A nanobody against a DUF4176 protein from Paenibacillus dendritiformis

We begin with a nanobody that lays its CDR3 loop along a strand of its target, a DUF4176 domain-containing protein from Paenibacillus dendritiformis. Every structure and every effect on binding here comes from a prediction, with nothing measured in a laboratory.

The target: MEKLLPIGSVVRLRNGEKRIMIYGRYQKKVNSELVFDYIACLYPEGNMNPNQAFLFDHDLIEEIYFRGFQDIEELSYNQMLQDYRERVDDSN

The starting nanobody: QVQLVETGGGLVQPGGSLRLSCAASGFNFGDYYVGWARQVPGKGLEWVSYIKRSGSSIYQDSVKGRFTISRDNAKSTVYLQMNSLKPEDTAVYYCATWRALQRIGEDDDSWGQGTQVTVSS

This is the structural model for those sequences.
Amino acid sequence: MEKLLPIGSVVRLRNGEKRIMIYGRYQKKVNSELVFDYIACLYPEGNMNPNQAFLFDHDLIEEIYFRGFQDIEELSYNQMLQDYRERVDDSN
Amino acid sequence: QVQLVETGGGLVQPGGSLRLSCAASGFNFGDYYVGWARQVPGKGLEWVSYIKRSGSSIYQDSVKGRFTISRDNAKSTVYLQMNSLKPEDTAVYYCATWRALQRIGEDDDSWGQGTQVTVSS
């Protein structure tokens, strides 16, 4: 299971033309049991309307334009997310 | 238009097995999460399992190890193999789909009509 992109990453999705910026990861949809790899807003507009944010998994990403900032703090948090994701991803 | 049709429900003794099927049409099946929820008598609707477009499967704790979800994208069909059935598994089982790309402020799930599963000694 591939580690998630850092927040601040700018991507484009399969069948989409608009660039979007990831601002959250491992995002549970409100009032749902669905968990998505990412939540993103429009680039460069930002999260101007929180009700228009996008939820999606990594396999929908077609192109990565920019990988967000990573330092020791981000790498540690990303590893914690990876551990959670591997715990809940039961292939059986 | 999205259509989901469940089959395979019925009456079974505790410890028995059933296999539910859900035939889907009217959408690009590969762009959706697909799964099962159930309406247990005297309780609300609860999710059971779903399978992502990648093939990753997620299960409610109470069914993990007993139920197996699978999908056949060529047939636009999702299956739920239910083994070691218990009386508490008695419910109406609904097939459901959710888009892999979601908008925060929108509900875009679709549901079938349900199939009854009864586990009775």

Numbering is sequential along each chain and follows no antibody scheme. In CDR3, Leu101 rests against the target's Leu13, Phe54, Phe56 and Leu60, while Gln102, Ile104 and Gly105 pair backbones with the target's Leu55, Ala53 and Asn51. Nearby, the binder's Asp31, Lys52 and Arg53 form salt bridges with the target's Arg14, Asp57 and Asp59, respectively. Each trial makes swaps in the best design so far, which we call the reference.

Trial 1 combines Tyr50Trp, Ile58Ser, Leu101Trp and Glu106Asp, and the predicted loss is large. Tyr50 had leaned on the target's Leu34 and Glu106 had hydrogen-bonded through its backbone to Lys29, while Ile58 only grazed the surface. The variant has no reliable placement. Tryptophan may overfill the hydrophobic site at 101, but the blame cannot be assigned.

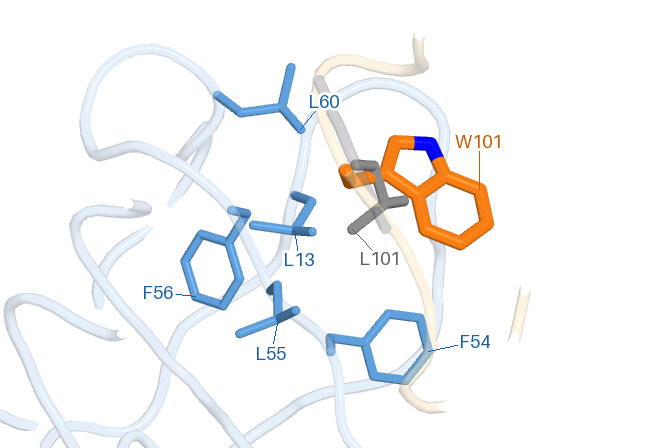
Leu101Trp, with the old side chain in gray, the new one in orange, and the target's Leu13, Phe54, Phe56 and Leu60 in blue. Dashes in these pictures mark polar contacts in a single prediction; the discussion ignores those that don't recur across predictions.

Trial 2, Arg103Ile in CDR3, is predicted to be tolerated, with little change either way. Arginine lay against the target's Gln52 and Phe54 and hydrogen-bonded to the Gln52 backbone. Isoleucine keeps just the Phe54 contact, which suits a nonpolar side chain. The reference stays as it is.

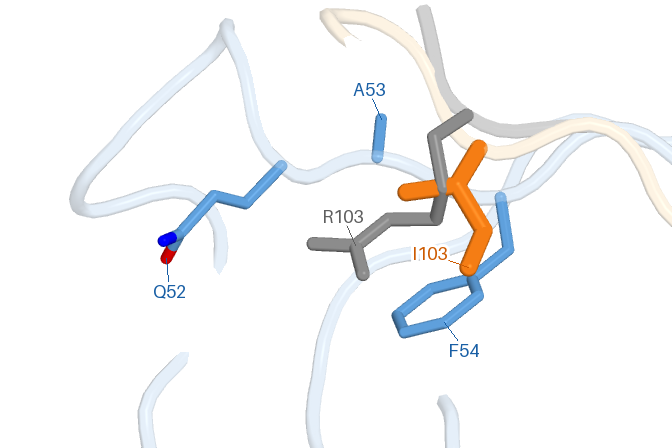
Arg103Ile beside the target's Gln52, Ala53 and Phe54.

Trial 3 brings Arg53Phe, Ser54Tyr and Gly105Asp, and the design is less likely to bind, by the model. No dependable pose emerges. Phenylalanine cannot replace the salt bridge from Arg53 to the target's Asp59, tyrosine adds bulk near that same aspartate, and Asp105 puts a charge where glycine paired with the Asn51 backbone. Any of these could matter.

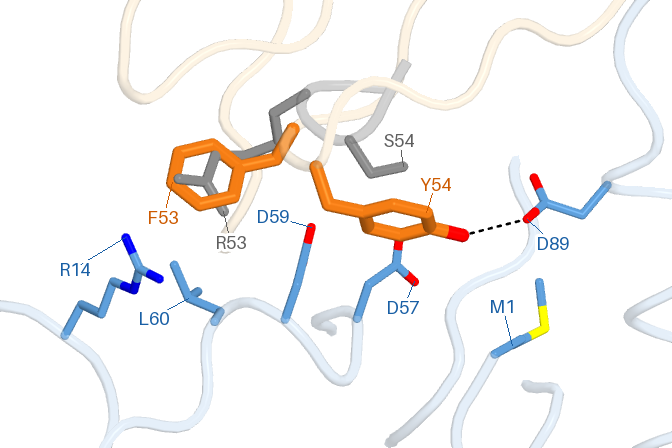
Arg53Phe and Ser54Tyr near the target's Arg14, Asp57, Asp59 and Leu60.

In trial 4, Leu101Ala alone is predicted to be damaging. Alanine only brushes the hydrophobic patch that leucine covered. Next door, Gln102 stops packing against the target's Leu55, and Arg103 loses its hydrogen bond to Gln52. We can infer that a substantial nonpolar side chain at 101 helps seat the surrounding loop.

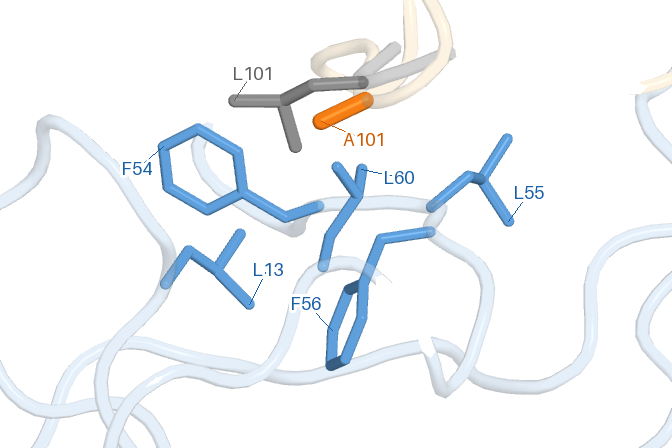
Leu101Ala against the target's Leu13, Phe54, Phe56 and Leu60.

Trial 5, Ser54Asn in CDR2, ranks about level with the reference and is not kept. Both small polar side chains hardly reach the target's Asp59, so there is probably little to win or lose between them.

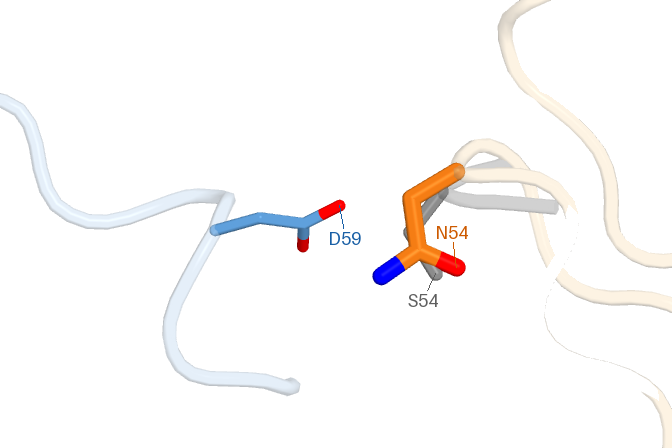
Ser54Asn next to the target's Asp59.

For trial 6, with Tyr33Asn, Gln102Ser and Glu106Trp, the predicted effect is negative. Tyr33, in CDR1, had touched the target's Phe36 and hydrogen-bonded to Asp57. Gln102 had reached Lys29, Phe36 and Leu55. Shorter side chains might fall short of those partners, and tryptophan adds bulk at 106, but without a trustworthy pose these remain guesses.

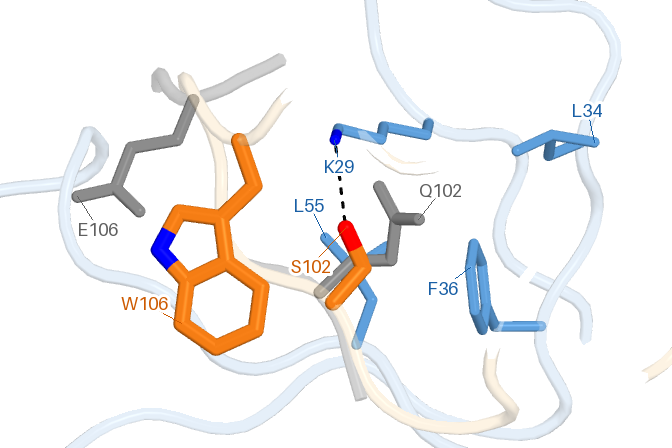
Gln102Ser and Glu106Trp near the target's Lys29, Leu34, Phe36 and Leu55.

Trial 7 joins Tyr50Asn, Leu101Tyr and Gly105Lys, and it ranks far worse. The model cannot settle on a placement. The swaps remove the ring that met the target's Leu34, put a hydroxyl-bearing ring into the hydrophobic patch, and replace the glycine beside Asn51. Both aromatic swaps at 101 have come with large predicted losses, though each time position 50 changes too.

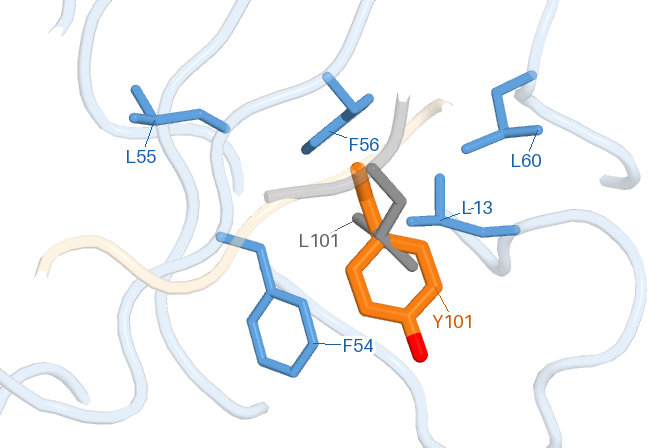
Leu101Tyr among the target's Leu13, Phe54, Phe56 and Leu60.

Trial 8 is Ala100Leu, a predicted loss. Alanine made only glancing contact with the target's Phe36, Leu55, Phe56 and Leu60, which might look like a space to fill. Yet leucine leaves the complex without a convincing pose, suggesting that this part of CDR3 has little spare room.

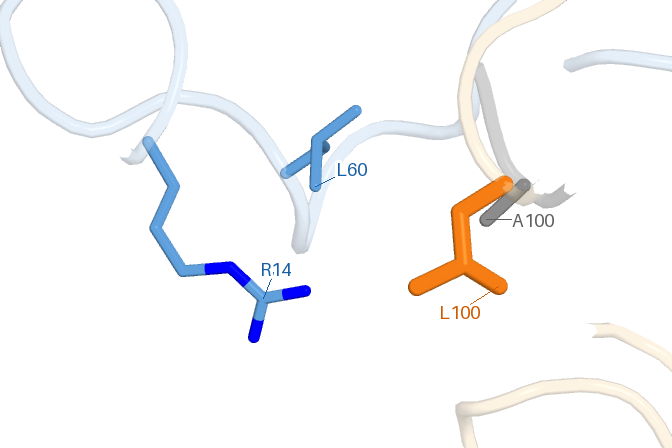
Ala100Leu near the target's Arg14 and Leu60.

Trial 9, Trp98Thr in CDR3, is predicted to be advantageous. Tryptophan packed against the target's Leu34. Threonine keeps that contact and adds a hydrogen bond to Lys29. The binder also gains salt bridges from Asp109 to Lys29 and from Lys64 to Asp90, although hydrogen bonds from Arg103 and Glu106 disappear. A small polar residue seems to suit the lysine's surroundings better than a bulky ring. This becomes the reference.

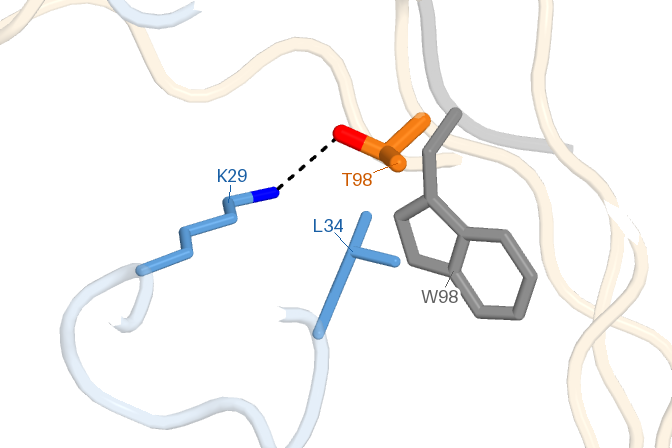
Trp98Thr beside the target's Lys29 and Leu34.

Trial 10 repeats Arg103Ile on the new reference, and it ranks worse. Either residue rests on the target's Phe54, so the local contacts do not explain the result. Farther off, the binder's Lys52 stops packing against Asp57, and Thr98 against Leu34. The effect of this swap apparently depends on the rest of the design.

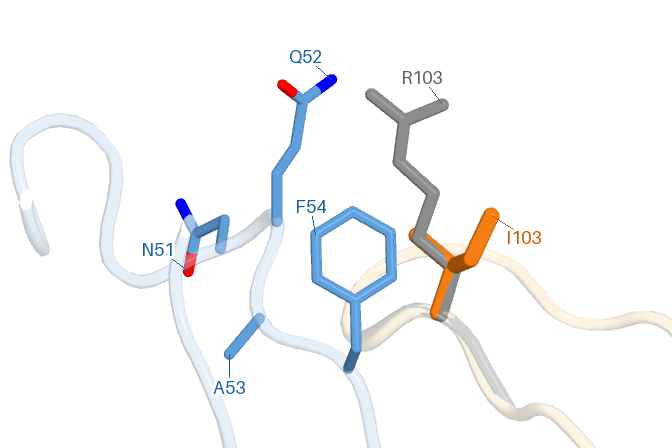
Arg103Ile along the target's Asn51, Gln52, Ala53 and Phe54.

Trial 11 makes Gly55Leu, Ala100Trp and Gln102Asp, and the result is much less likely to bind, by the model. No credible pose is found. Gly55 had just skimmed the target's Ser91. Tryptophan enlarges position 100, where leucine already fared poorly, and aspartate brings a charge to where glutamine lay against Phe36 and Leu55. Crowding and a buried charge are both plausible causes.

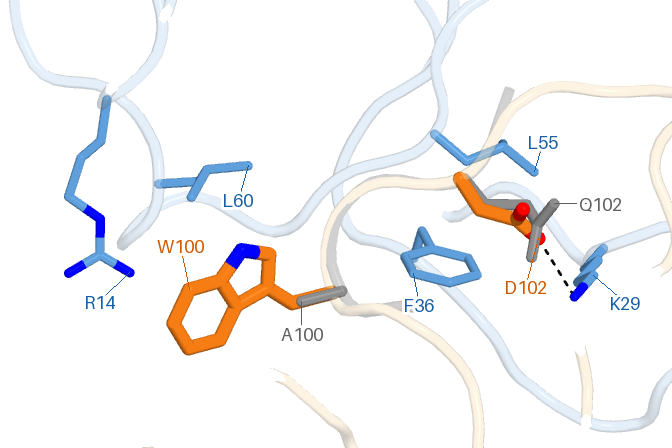
Gln102Asp and Ala100Trp near the target's Lys29, Phe36, Leu55 and Leu60.

Trial 12, Ser57Thr in CDR2, is predicted to be neutral. Threonine retains the hydroxyl and the backbone pairing with the target's Asp90, and it still hydrogen-bonds to Ser91. The extra methyl group seems to add little, and the reference keeps serine.

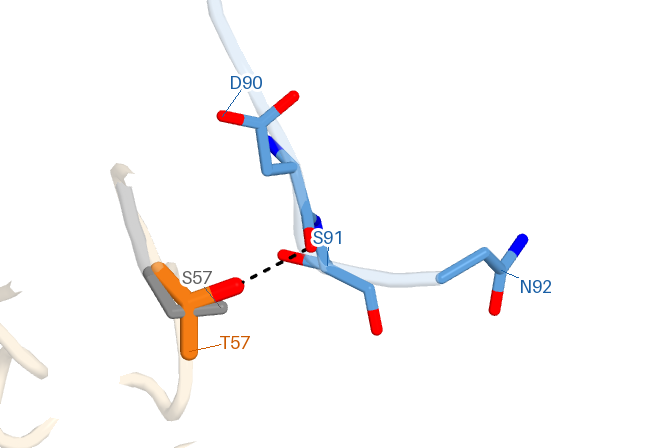
Ser57Thr beside the target's Asp90, Ser91 and Asn92.

Trial 13 combines Tyr59Trp, Arg103Asn, Ile104Leu and Asp109Val, for a predicted loss. Position 59 shifts from the target's Asp90 to Asn92, and position 103 from Phe54 to Gln52. Leu104 keeps the backbone pairing with Ala53 but no longer packs against Asn51 or Leu55. Valine gives up the salt bridge to Lys29, and Thr98 loses its contacts too. The cost may be spread over several sites.

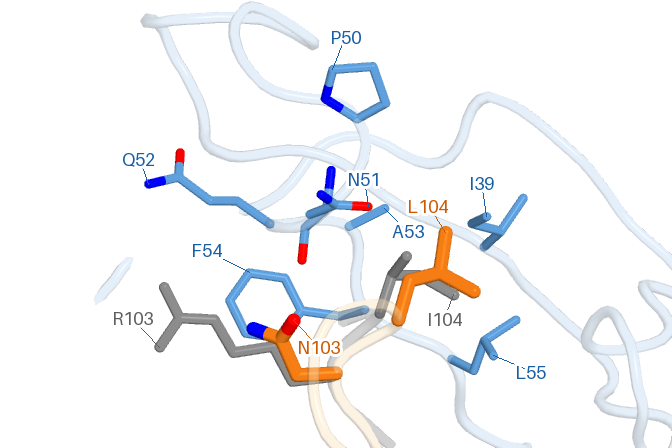
Ile104Leu and Arg103Asn beside the target's Ile39 and the stretch from Pro50 to Leu55.

With Leu101Ile, Ile104Ala and Asp109Tyr, trial 14 gives a predicted gain. Ile101 stays in the hydrophobic patch, touching the target's Leu13 and Leu60 but leaving the phenylalanines. Ala104 gives up Ile39 and Leu55 while preserving the backbone pairing with Ala53. Tyr109 trades the Lys29 salt bridge for a hydrogen bond to Ser32.

Elsewhere, the binder's Arg53 settles against Leu60 and Arg103 regains Gln52, while Thr98 loses its contacts with Lys29 and Leu34. The loop may simply sit better overall, and no single swap can take the credit. All three enter the reference.

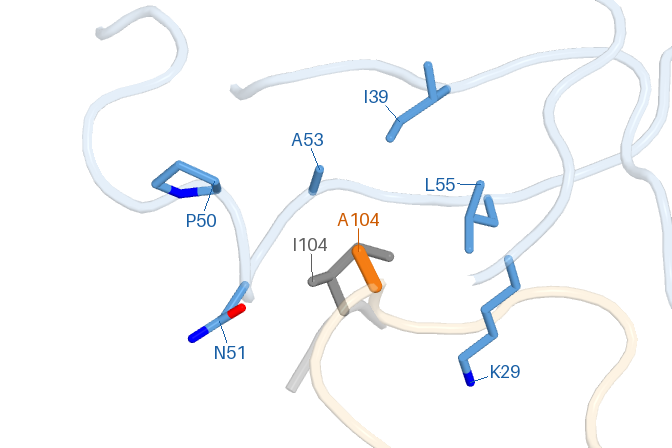
Ile104Ala near the target's Ile39, Asn51, Ala53 and Leu55.

Trial 15 adds Val34Phe, Ile58Leu, Arg99Pro and Arg103Ile, and it ranks better. Leu58 now packs against the target's Asn92, while the binder's Gly55 and Ser57 lose their hydrogen bonds to Ser91 and Asp90. Ile103 drops arginine's hydrogen bonds to Gln52 but still lies against Gln52 and Phe54. Positions 34 and 99 have no lasting target contact before or after, so any effect is probably indirect, perhaps with proline stiffening CDR3. All four swaps are carried forward, although Arg103Ile never helped on its own.

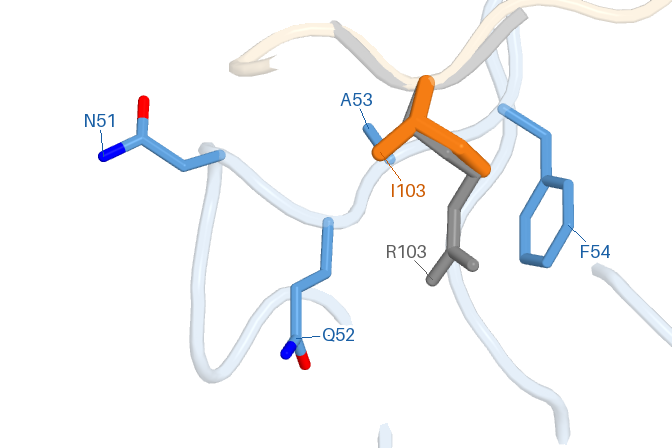
Arg103Ile next to the target's Asn51, Gln52, Ala53 and Phe54.

Trial 16, with Ser57Thr, Ala104Asp and Glu106Lys, is predicted to be damaging. Thr57 gains a backbone hydrogen bond to the target's Asn92, but Asp104 places a charge against the nonpolar Ile39 and Leu55. Lys106 keeps its backbone bond to Lys29 while bringing a like charge near it. The backbone bonds from Ile103 to Lys29 and from Gly105 to Asn51 vanish. The charged swaps are likelier suspects, since Ser57Thr was neutral earlier, but neither is tested alone.

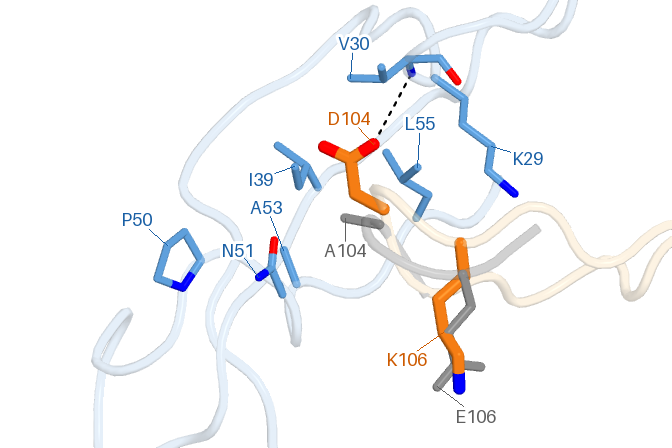
Ala104Asp and Glu106Lys near the target's Lys29, Ile39, Asn51, Ala53 and Leu55.

The best design overall is the one from trial 15. It carries Val34Phe, Ile58Leu, Trp98Thr, Arg99Pro, Leu101Ile, Arg103Ile, Ile104Ala and Asp109Tyr. It ranks far better than the start, and its predicted interface is confident.

Its sequence: QVQLVETGGGLVQPGGSLRLSCAASGFNFGDYYFGWARQVPGKGLEWVSYIKRSGSSLYQDSVKGRFTISRDNAKSTVYLQMNSLKPEDTAVYYCATTPAIQIAGEDDYSWGQGTQVTVSS

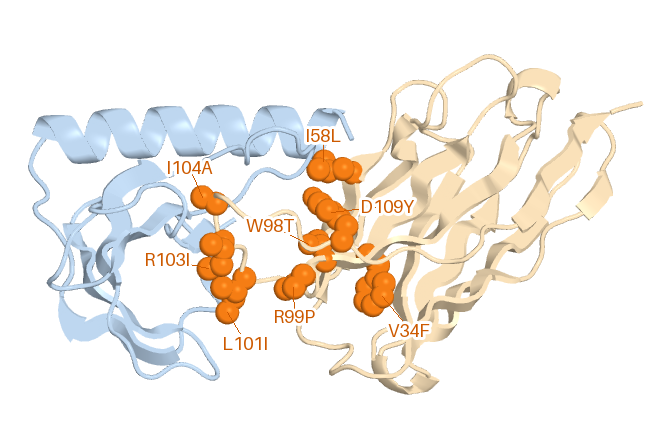
The whole final complex, with the target in pale blue, the binder in pale orange, and side chains that differ from the start as orange spheres.

So what does this target want? The predictions favor a CDR3 whose backbone pairs with the target's Leu55, Ala53 and Asn51 through binder positions 102, 104 and 105. They favor leucine or isoleucine at 101 for the patch around Leu13 and Leu60, alanine at 100, and threonine over tryptophan at 98. The best design keeps glutamine at 102 and glycine at 105, with a nonpolar residue at 104 and either arginine or isoleucine workable at 103, depending on context. Around that loop, it retains Tyr33 and Tyr50 against the target's Leu34, and Asp31, Lys52 and Arg53 opposite complementary charges.

The clearest things to avoid, by the model, are enlarging position 100 and shrinking 101 to alanine. Aromatic rings at 101, new charges at 102, 104 or 105, and replacements for Tyr33, Tyr50 or Arg53 also look unfavorable, though that evidence comes only from combined swaps.